The target is the Cupin 2 conserved barrel domain protein from Leptotrichiaceae.

Target sequence: MINEYGELVEVLMDDKIKVERITSNSNVTDFMISDLDEYVYILEGCSKLLVGEKEIFLKKDTGFFIPKNTEHKVTYTSSDCKWLCIFLKE

Starting nanobody (VHH), numbered sequentially along the chain: EVQLLESGGGEVQPGGSLRLSCAASGFSVRDYALSWYRQAPGKQREWVSVIKTDGGTLYAESVKGRFTISRDNAKNTLYLQMSSLRAEDTAVYYCARKVRRSQRLIVGSWGQGTLVTVKP

In silico complex, binder last:
């Protein structure tokens, strides 16, 4: 499924956790917030996040924990950037 | 059609106060999370505050204790009460409606902005 930012979103699991694999191609997002804690992990490529007021660079095989109720956005992705995004639903 | 119209910006002395308004049409402000953002000249837009549908509020650290977000459901209007203003608060202020996409609230609509200038 292609989201509002042109990214391919594949739901791998949706139960006690929700796991998405996201494929970006130089896509960025607008601001986002969730009431669930999220862990993001870079499978391929690299990206930058603005989380609160901190800018975070993520390269392949790195991850970042985004606490619930924290505004964030993707400010950069490489071509063929792949993410694993995990939400804790409880 | 969804529209958001900011007003209440202007020039103010350091330490002063302003109240920004965001008049909404095409939806009820009670049903959506609503946010304020700001963009200073030459800088990226940054988040300021959000009010959620349950009434919960969150603030950027840089404005915590000085700004208050609120809404008036009867007037269908979002507010930002700003106090103890500083030169670094000079920016165009935008309101935004958030929409739910899966586990996330994302910006669905932006206002056009209102300029706040804090004079030296």
């Amino acid at each position: 499924m292609i989201n509002e930012y042109g990214e391919l979103v594949e739901v791998l699991m949706d139960d006690k956790i929700k796991v998405e694999r996201i494929t970006s191609n130089s896509n960025v997002t607008d601001f986002m917030i969730s009431d669930l804690d999220e862990y993001v992990y870079i499978l391929e490529g690299c990206s930058k996040l603005l989380v609160g007021e901190k800018e975070i660079f993520l390269k392949k095989d790195t991850g970042f924990f985004i606490p619930k109720n924290t505004e964030h956005k993707v400010t950069y992705t490489s071509s063929d950037c792949k993410w694993l995004c995990i939400f804790l639903k409880e | 059609e969804v529209q958001l119209l900011e007003s209440g910006g202007g020039e103010v002395q350091p330490g002063g106060s302003l109240r920004l308004s965001c008049a909404a049409s095409g939806f009820s402000v009670r049903d959506y999370a609503l946010s304020w953002y700001r963009q200073a000249p030459g800088k990226q837009r940054e988040w300021v505050s959000v009010i959620k549908t349950d009434g919960g509020t969150l603030y950027a650290e840089s404005v915590k204790g000085r700004f208050t977000i609120s809404r008036d459901n009867a007037k269908n209007t979002l507010y930002l009460q700003m106090s103890s203003l500083r030169a670094e608060d000079t920016a165009v202020y935008y309101c935004a409606r958030k929409v739910r996409r899966s586990q996330r609230l994302i910006v669905g609509s932006w206002g056009q902005g209102t300029l706040v200038t804090v004079k030296p």

None of these binders has been made or tested; their structures and binding outcomes are all computed.

Incorporating Q103F in the binder's CDR3 is predicted to boost affinity. Glutamine hydrogen-bonds to target K18 and rests against K18, L36 and F87. Phenylalanine gives up that bond but stays against L36 and F87, nonpolar neighbors that probably suit an aromatic ring better than an amide. Its backbone hydrogen bond moves from target S34 to D35. Nearby, binder R100 gains a salt bridge with D35, while binder R101 and I106 loosen their contact with target E4. This design becomes the reference, the best so far and the basis for further substitutions.

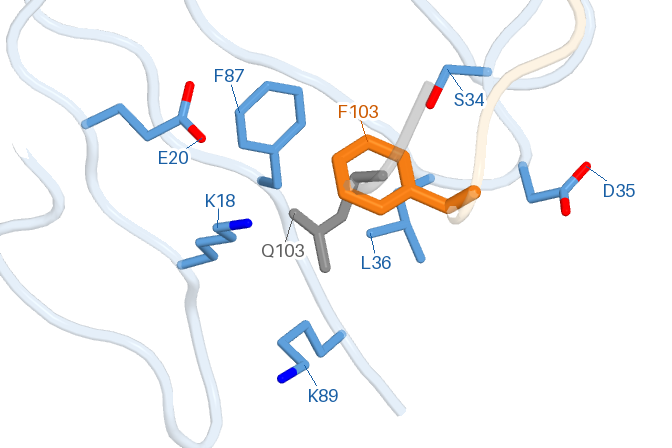
Q103F near target K18, S34, D35, L36 and F87, with the old side chain in gray, the new one in orange and target residues in blue. Throughout, dashed lines are the polar contacts of just the one model drawn; the text follows the consensus of the predictions, so the two can differ.

Judged against the reference, S102E in CDR3 confers improved predicted binding. The serine has no stable partner in the reference, whereas the longer, negatively charged glutamate forms a salt bridge with target K18. It also approaches the like charge of target D14, but the attraction appears to outweigh that cost. S102E joins Q103F in the reference.

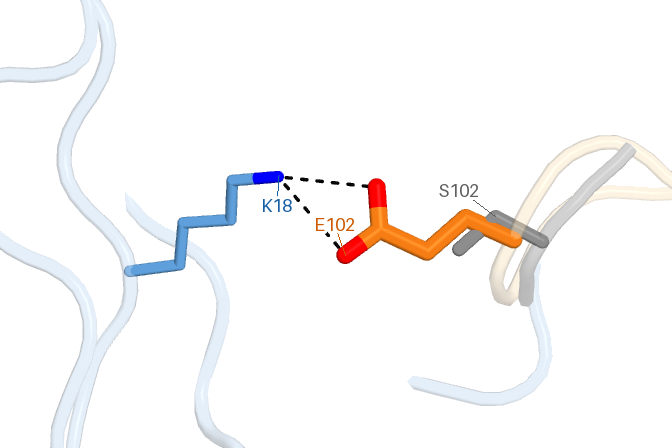
S102E beside target K18.

Carrying K52V in CDR2, the binder is expected to attach less firmly. Lysine hydrogen-bonds to target N69, while the short, nonpolar valine cannot and finds no lasting contact. Framework hydrogen bonds from binder Q44 to target E55 and from the backbone of binder E61 to target E53 also disappear, so the cost may extend beyond this position. The reference keeps K52.

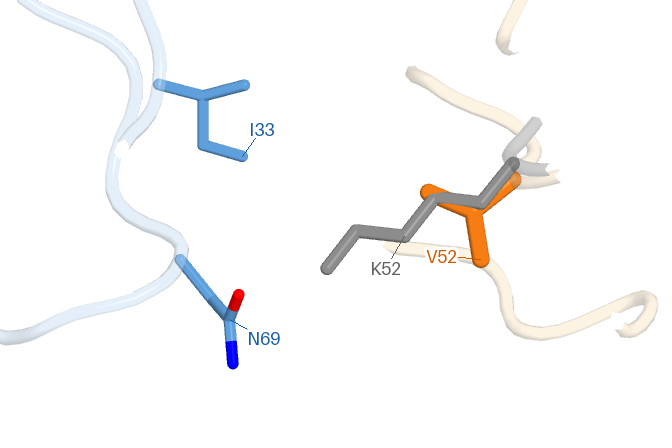
K52V with target I33 and N69.

With S35R in CDR1, modelled binding deteriorates sharply relative to the reference. The small serine only grazes target E71. Arginine might seem a natural partner for that acid, but the variant cannot be placed reliably on the target. One possible reason is that there is too little room for so long a side chain.

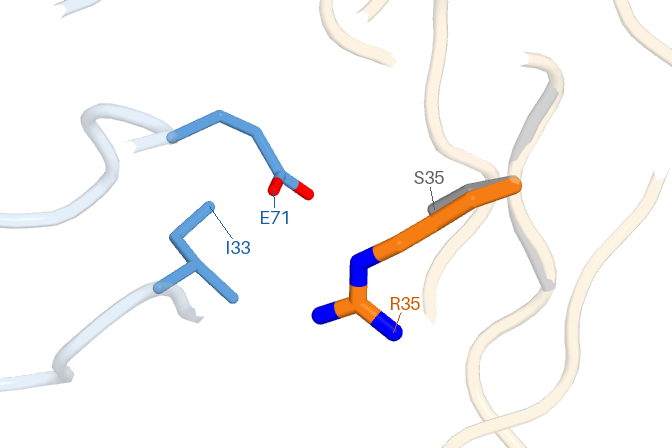
S35R superimposed on the reference pose, with target I33 and E71.

Predicted affinity for the R100T variant goes down. In CDR3, arginine forms a salt bridge with D35 in a target loop, and threonine has neither the charge nor the reach to replace it. Binder R101 picks up a salt bridge with target E4, apparently without making up the difference. R100 stays.

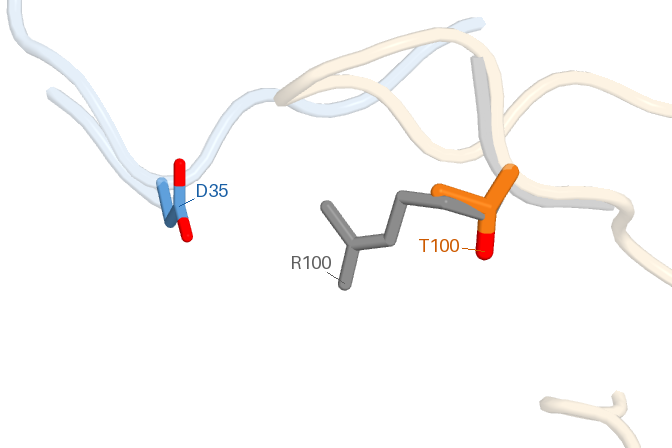
R100T beside target D35.

The model suggests that S35P leaves affinity about where it was. Proline, like serine, only brushes target E71, and a new hydrogen bond from binder K98 to the backbone of target F31 brings no evident benefit. This CDR1 position seems able to do without its hydroxyl when the replacement is compact. The reference retains serine.

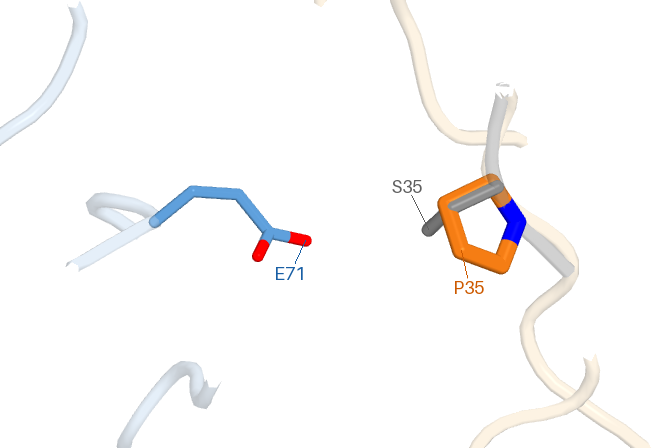
S35P beside target E71.

Incorporating D54S in CDR2 is not expected to alter affinity appreciably. Neither aspartate nor serine makes a persistent contact with the target, which is consistent with the removal of this charge mattering little. The substitution is not carried forward.

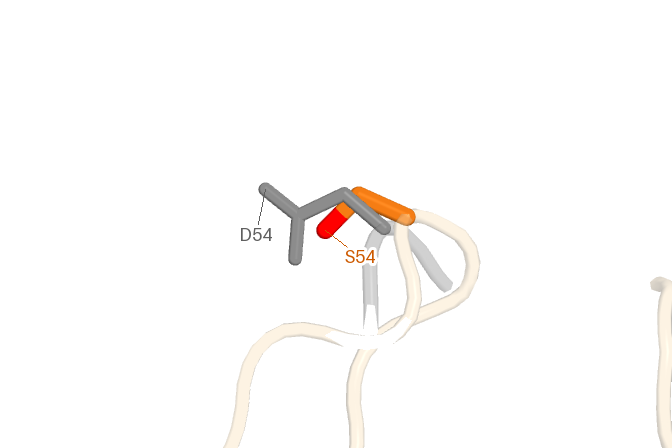
D54S, with no target residue near enough to be drawn.

Compared with the reference, S35Q+R101Y confers greatly diminished predicted binding. Beforehand, S35 in CDR1 lightly touches target E71, and R101 in CDR3 lightly touches target E4. Afterward, the bound arrangement is too uncertain to read contacts from. Glutamine may crowd position 35, and tyrosine removes a positive charge near an acid, but this design cannot separate the two effects. Both are dropped.

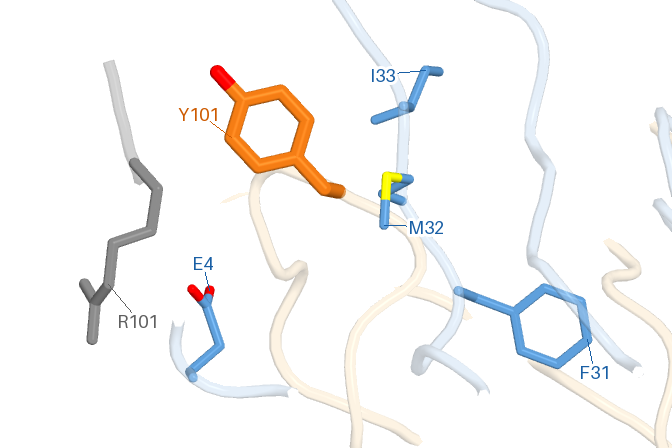
R101Y overlaid on the reference pose, with target E4, F31, M32 and I33.

Carrying K98E in CDR3, the binder is predicted to attach far less firmly. Lysine forms a salt bridge with target E71, and the variant has no dependable binding geometry. Reversing the charge would put one acid beside another, likely turning attraction into repulsion. K98 is retained.

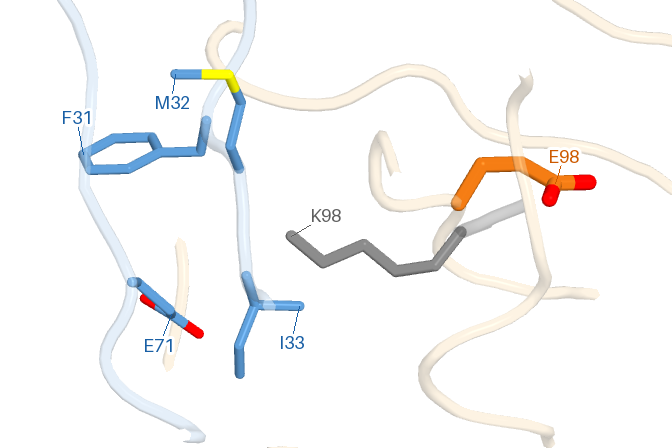
K98E with target F31, M32, I33 and E71.

For S35V+E102R, computed binding falls well below that of the reference. Valine in CDR1 keeps serine's marginal contact with target E71. The clearer change is in CDR3, where glutamate's salt bridge with target K18 gives way to a positive arginine beside that positive lysine. This repulsion is a plausible cause, although valine may contribute. A hydrogen bond gained between binder K98 and the backbone of target F31 does not rescue the design, and it is set aside.

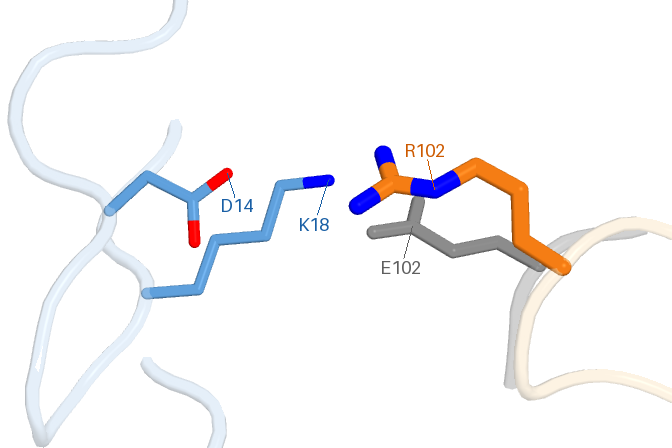
E102R with target D14 and K18.

Predicted affinity for the V107N variant drops steeply. This CDR3 valine lies against target D30 while its backbone hydrogen-bonds to that of target F31. Asparagine could in principle make the same backbone bond, yet no convincing complex emerges. Valine's branched, nonpolar side chain favors an extended backbone and may hold this segment in place in a way that asparagine does not. V107 stays.

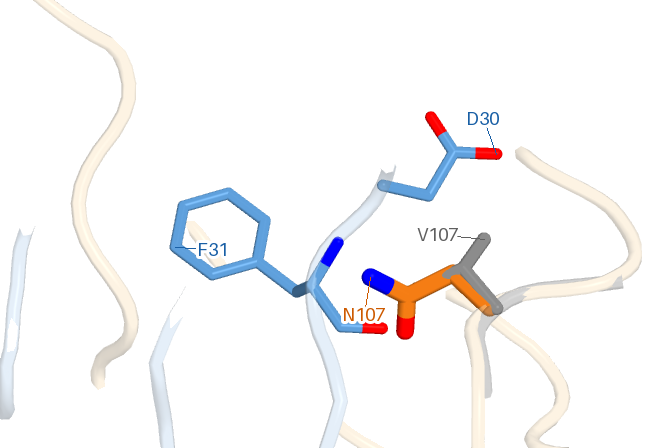
V107N placed on the reference pose, with target D30 and F31.

The model suggests that V50G+R101S leaves affinity much lower than before. V50 in CDR2 only skims target I33, as R101 in CDR3 does target E4, and the variant has no trustworthy placement. Such faint contacts do not explain so large a loss. Glycine might leave a cavity or loosen the binder's fold, and serine removes a charge, but neither can be singled out. The reference is unchanged.

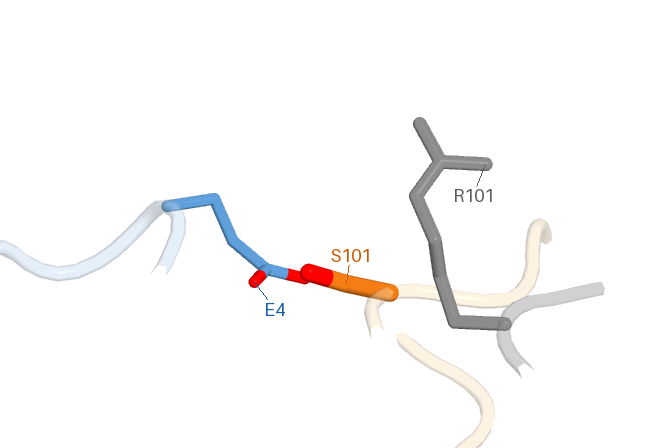
R101S superimposed on the reference pose, beside target E4.

Incorporating V50L+R104M is predicted to raise affinity. In CDR2, leucine keeps a light contact with target I33 and also just reaches E71. In CDR3, arginine lies against target S34 and F87, whereas methionine settles along the target strand at M32, I33 and S34, where a flexible, uncharged side chain may fit better. Binder R101 regains its salt bridge with target E4, and binder A60 loses contact with target E53. The gain belongs to the pair, and both substitutions enter the reference.

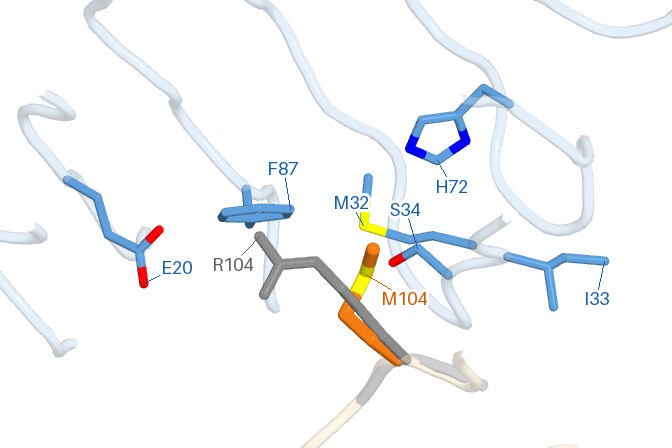
R104M with target residues including M32, I33, S34 and F87.

Judged against this updated reference, F103M confers much weaker modelled binding. Methionine touches the same target residues as phenylalanine, namely K18, L36 and F87, but its backbone bonds to target S34 instead of D35. The salt bridge from binder R100 to D35 is lost, as is the hydrogen bond from binder W110 to target D30. Some contacts appear, including binder M104 against target F87, without compensating. The rigid ring may help position the surrounding CDR3 loop, and it is kept.

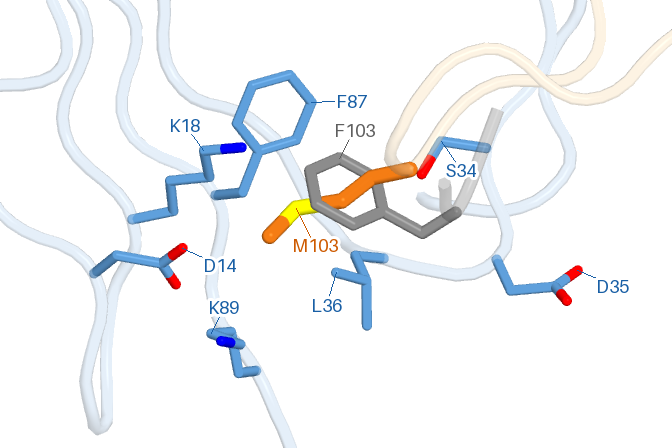
F103M among target residues including K18, S34, D35, L36 and F87.

Carrying R101G, the binder is expected to hold the target much less firmly. Arginine lies against target E4 and forms a salt bridge with it, while glycine hardly reaches it. The effect spreads through CDR3: binder R100 loses its salt bridge with target D35, and the backbone of binder F103 switches from D35 to target S34. Glycine probably costs both an attraction and some control over loop shape. R101 remains.

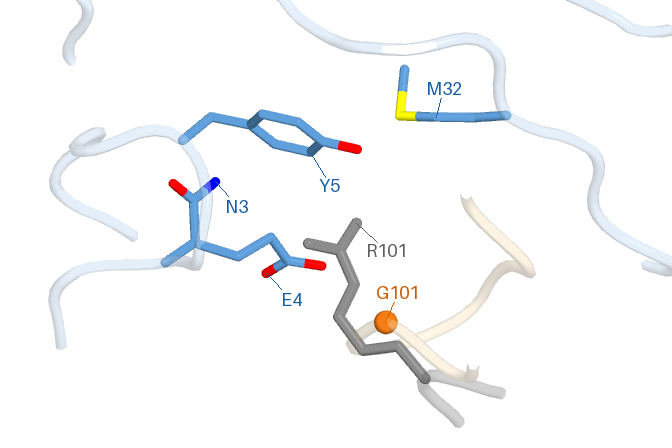
R101G with target N3, E4, Y5 and M32.

With R101T+F103L, predicted binding deteriorates severely relative to the reference. Threonine cannot reproduce arginine's salt bridge with target E4, and leucine lacks the broad ring that meets target K18, L36 and F87. The variant's position on the target is unresolved, so these are inferences from the old contacts, and either CDR3 substitution could dominate. Neither is adopted.

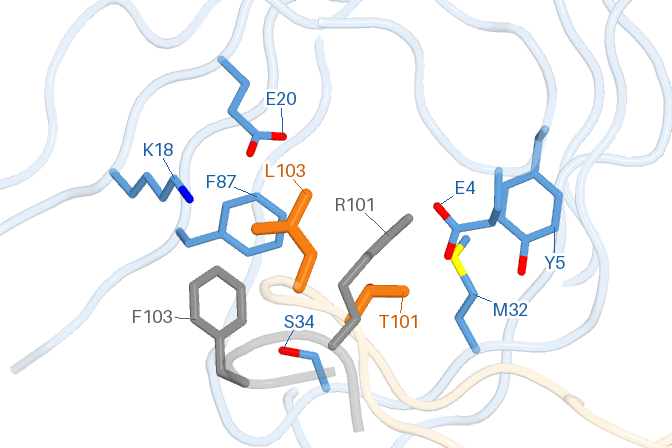
R101T+F103L overlaid on the reference pose, with target residues including E4, K18, S34 and F87.

Predicted affinity for the L50P variant goes down by a wide margin. Leucine makes only glancing contact with target I33 and E71, yet with proline no reliable complex is obtained. The cause may lie within the binder, since proline restricts the backbone and lacks an amide hydrogen, which could distort the start of CDR2. The reference keeps L50.

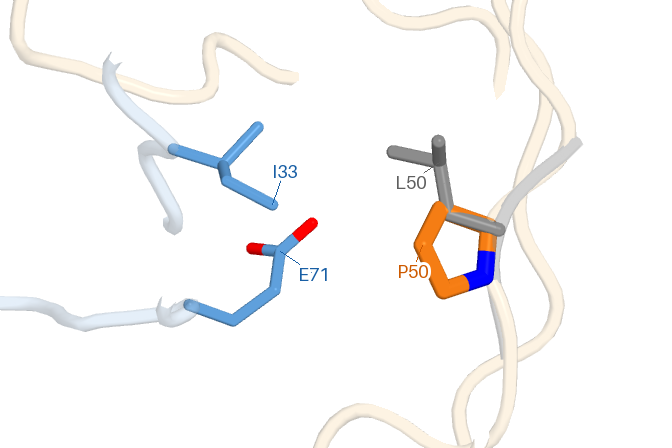
L50P placed on the reference pose, with target I33 and E71.

The model suggests that E102Q leaves affinity far lower than before. Glutamate rests against target K18 and forms a salt bridge with it, while glutamine only brushes target K18 and E20. Because the two side chains are nearly the same size, this comparison points to the negative charge as the useful feature, even with target D14 nearby. E102 is retained.

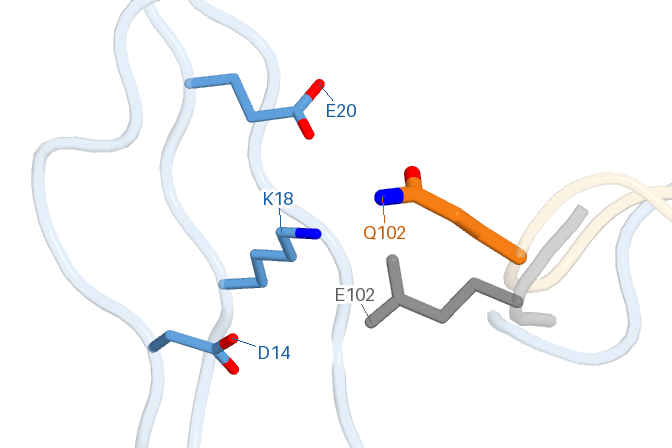
E102Q with target D14, K18 and E20.

The highest-ranked design of the series carries V50L+S102E+Q103F+R104M. It is predicted to bind far better than the starting nanobody, and its interface is modelled with confidence.

Final sequence: EVQLLESGGGEVQPGGSLRLSCAASGFSVRDYALSWYRQAPGKQREWVSLIKTDGGTLYAESVKGRFTISRDNAKNTLYLQMSSLRAEDTAVYYCARKVRREFMLIVGSWGQGTLVTVKP

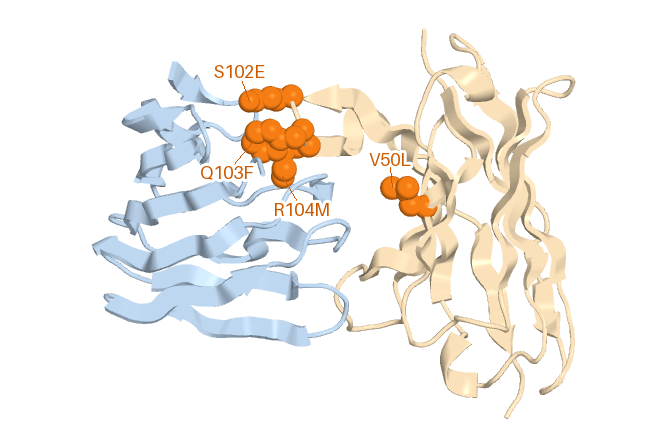
The whole final complex, with the target in pale blue, the binder in pale orange and the side chains that differ from the start as orange spheres.

For this target, the predictions favor a CDR3 that lies along target residues D30 to L36, with the backbones of binder F103, L105 and V107 hydrogen-bonded to those of target D35, I33 and F31. Nonpolar side chains suit this stretch: an aromatic ring at binder position 103, valine at 107, and methionine at 104, which is assessed only together with leucine at 50.

Around that segment, the predictions favor complementary charges, pairing binder K98 with target E71, binder R100 with target D35, binder R101 with target E4, and binder E102 with target K18. In CDR2, they prefer a long hydrogen-bond donor, K52, facing target N69. Binder framework residues Y37, W47 and W110 extend the modelled interface over target D30, F31 and E71, and binder Q44 and S62 reach target E55 and E53, although no design here varies them.

The changes to avoid, by the same predictions, are neutralizing or reversing the paired charges, giving up the ring at binder position 103, and putting asparagine at 107 or proline at 50. Light contact is no guarantee that a position is free to change: binder position 35 accepts serine or proline but not arginine, and the combinations containing glutamine or valine there, or glycine at 50, also fare poorly.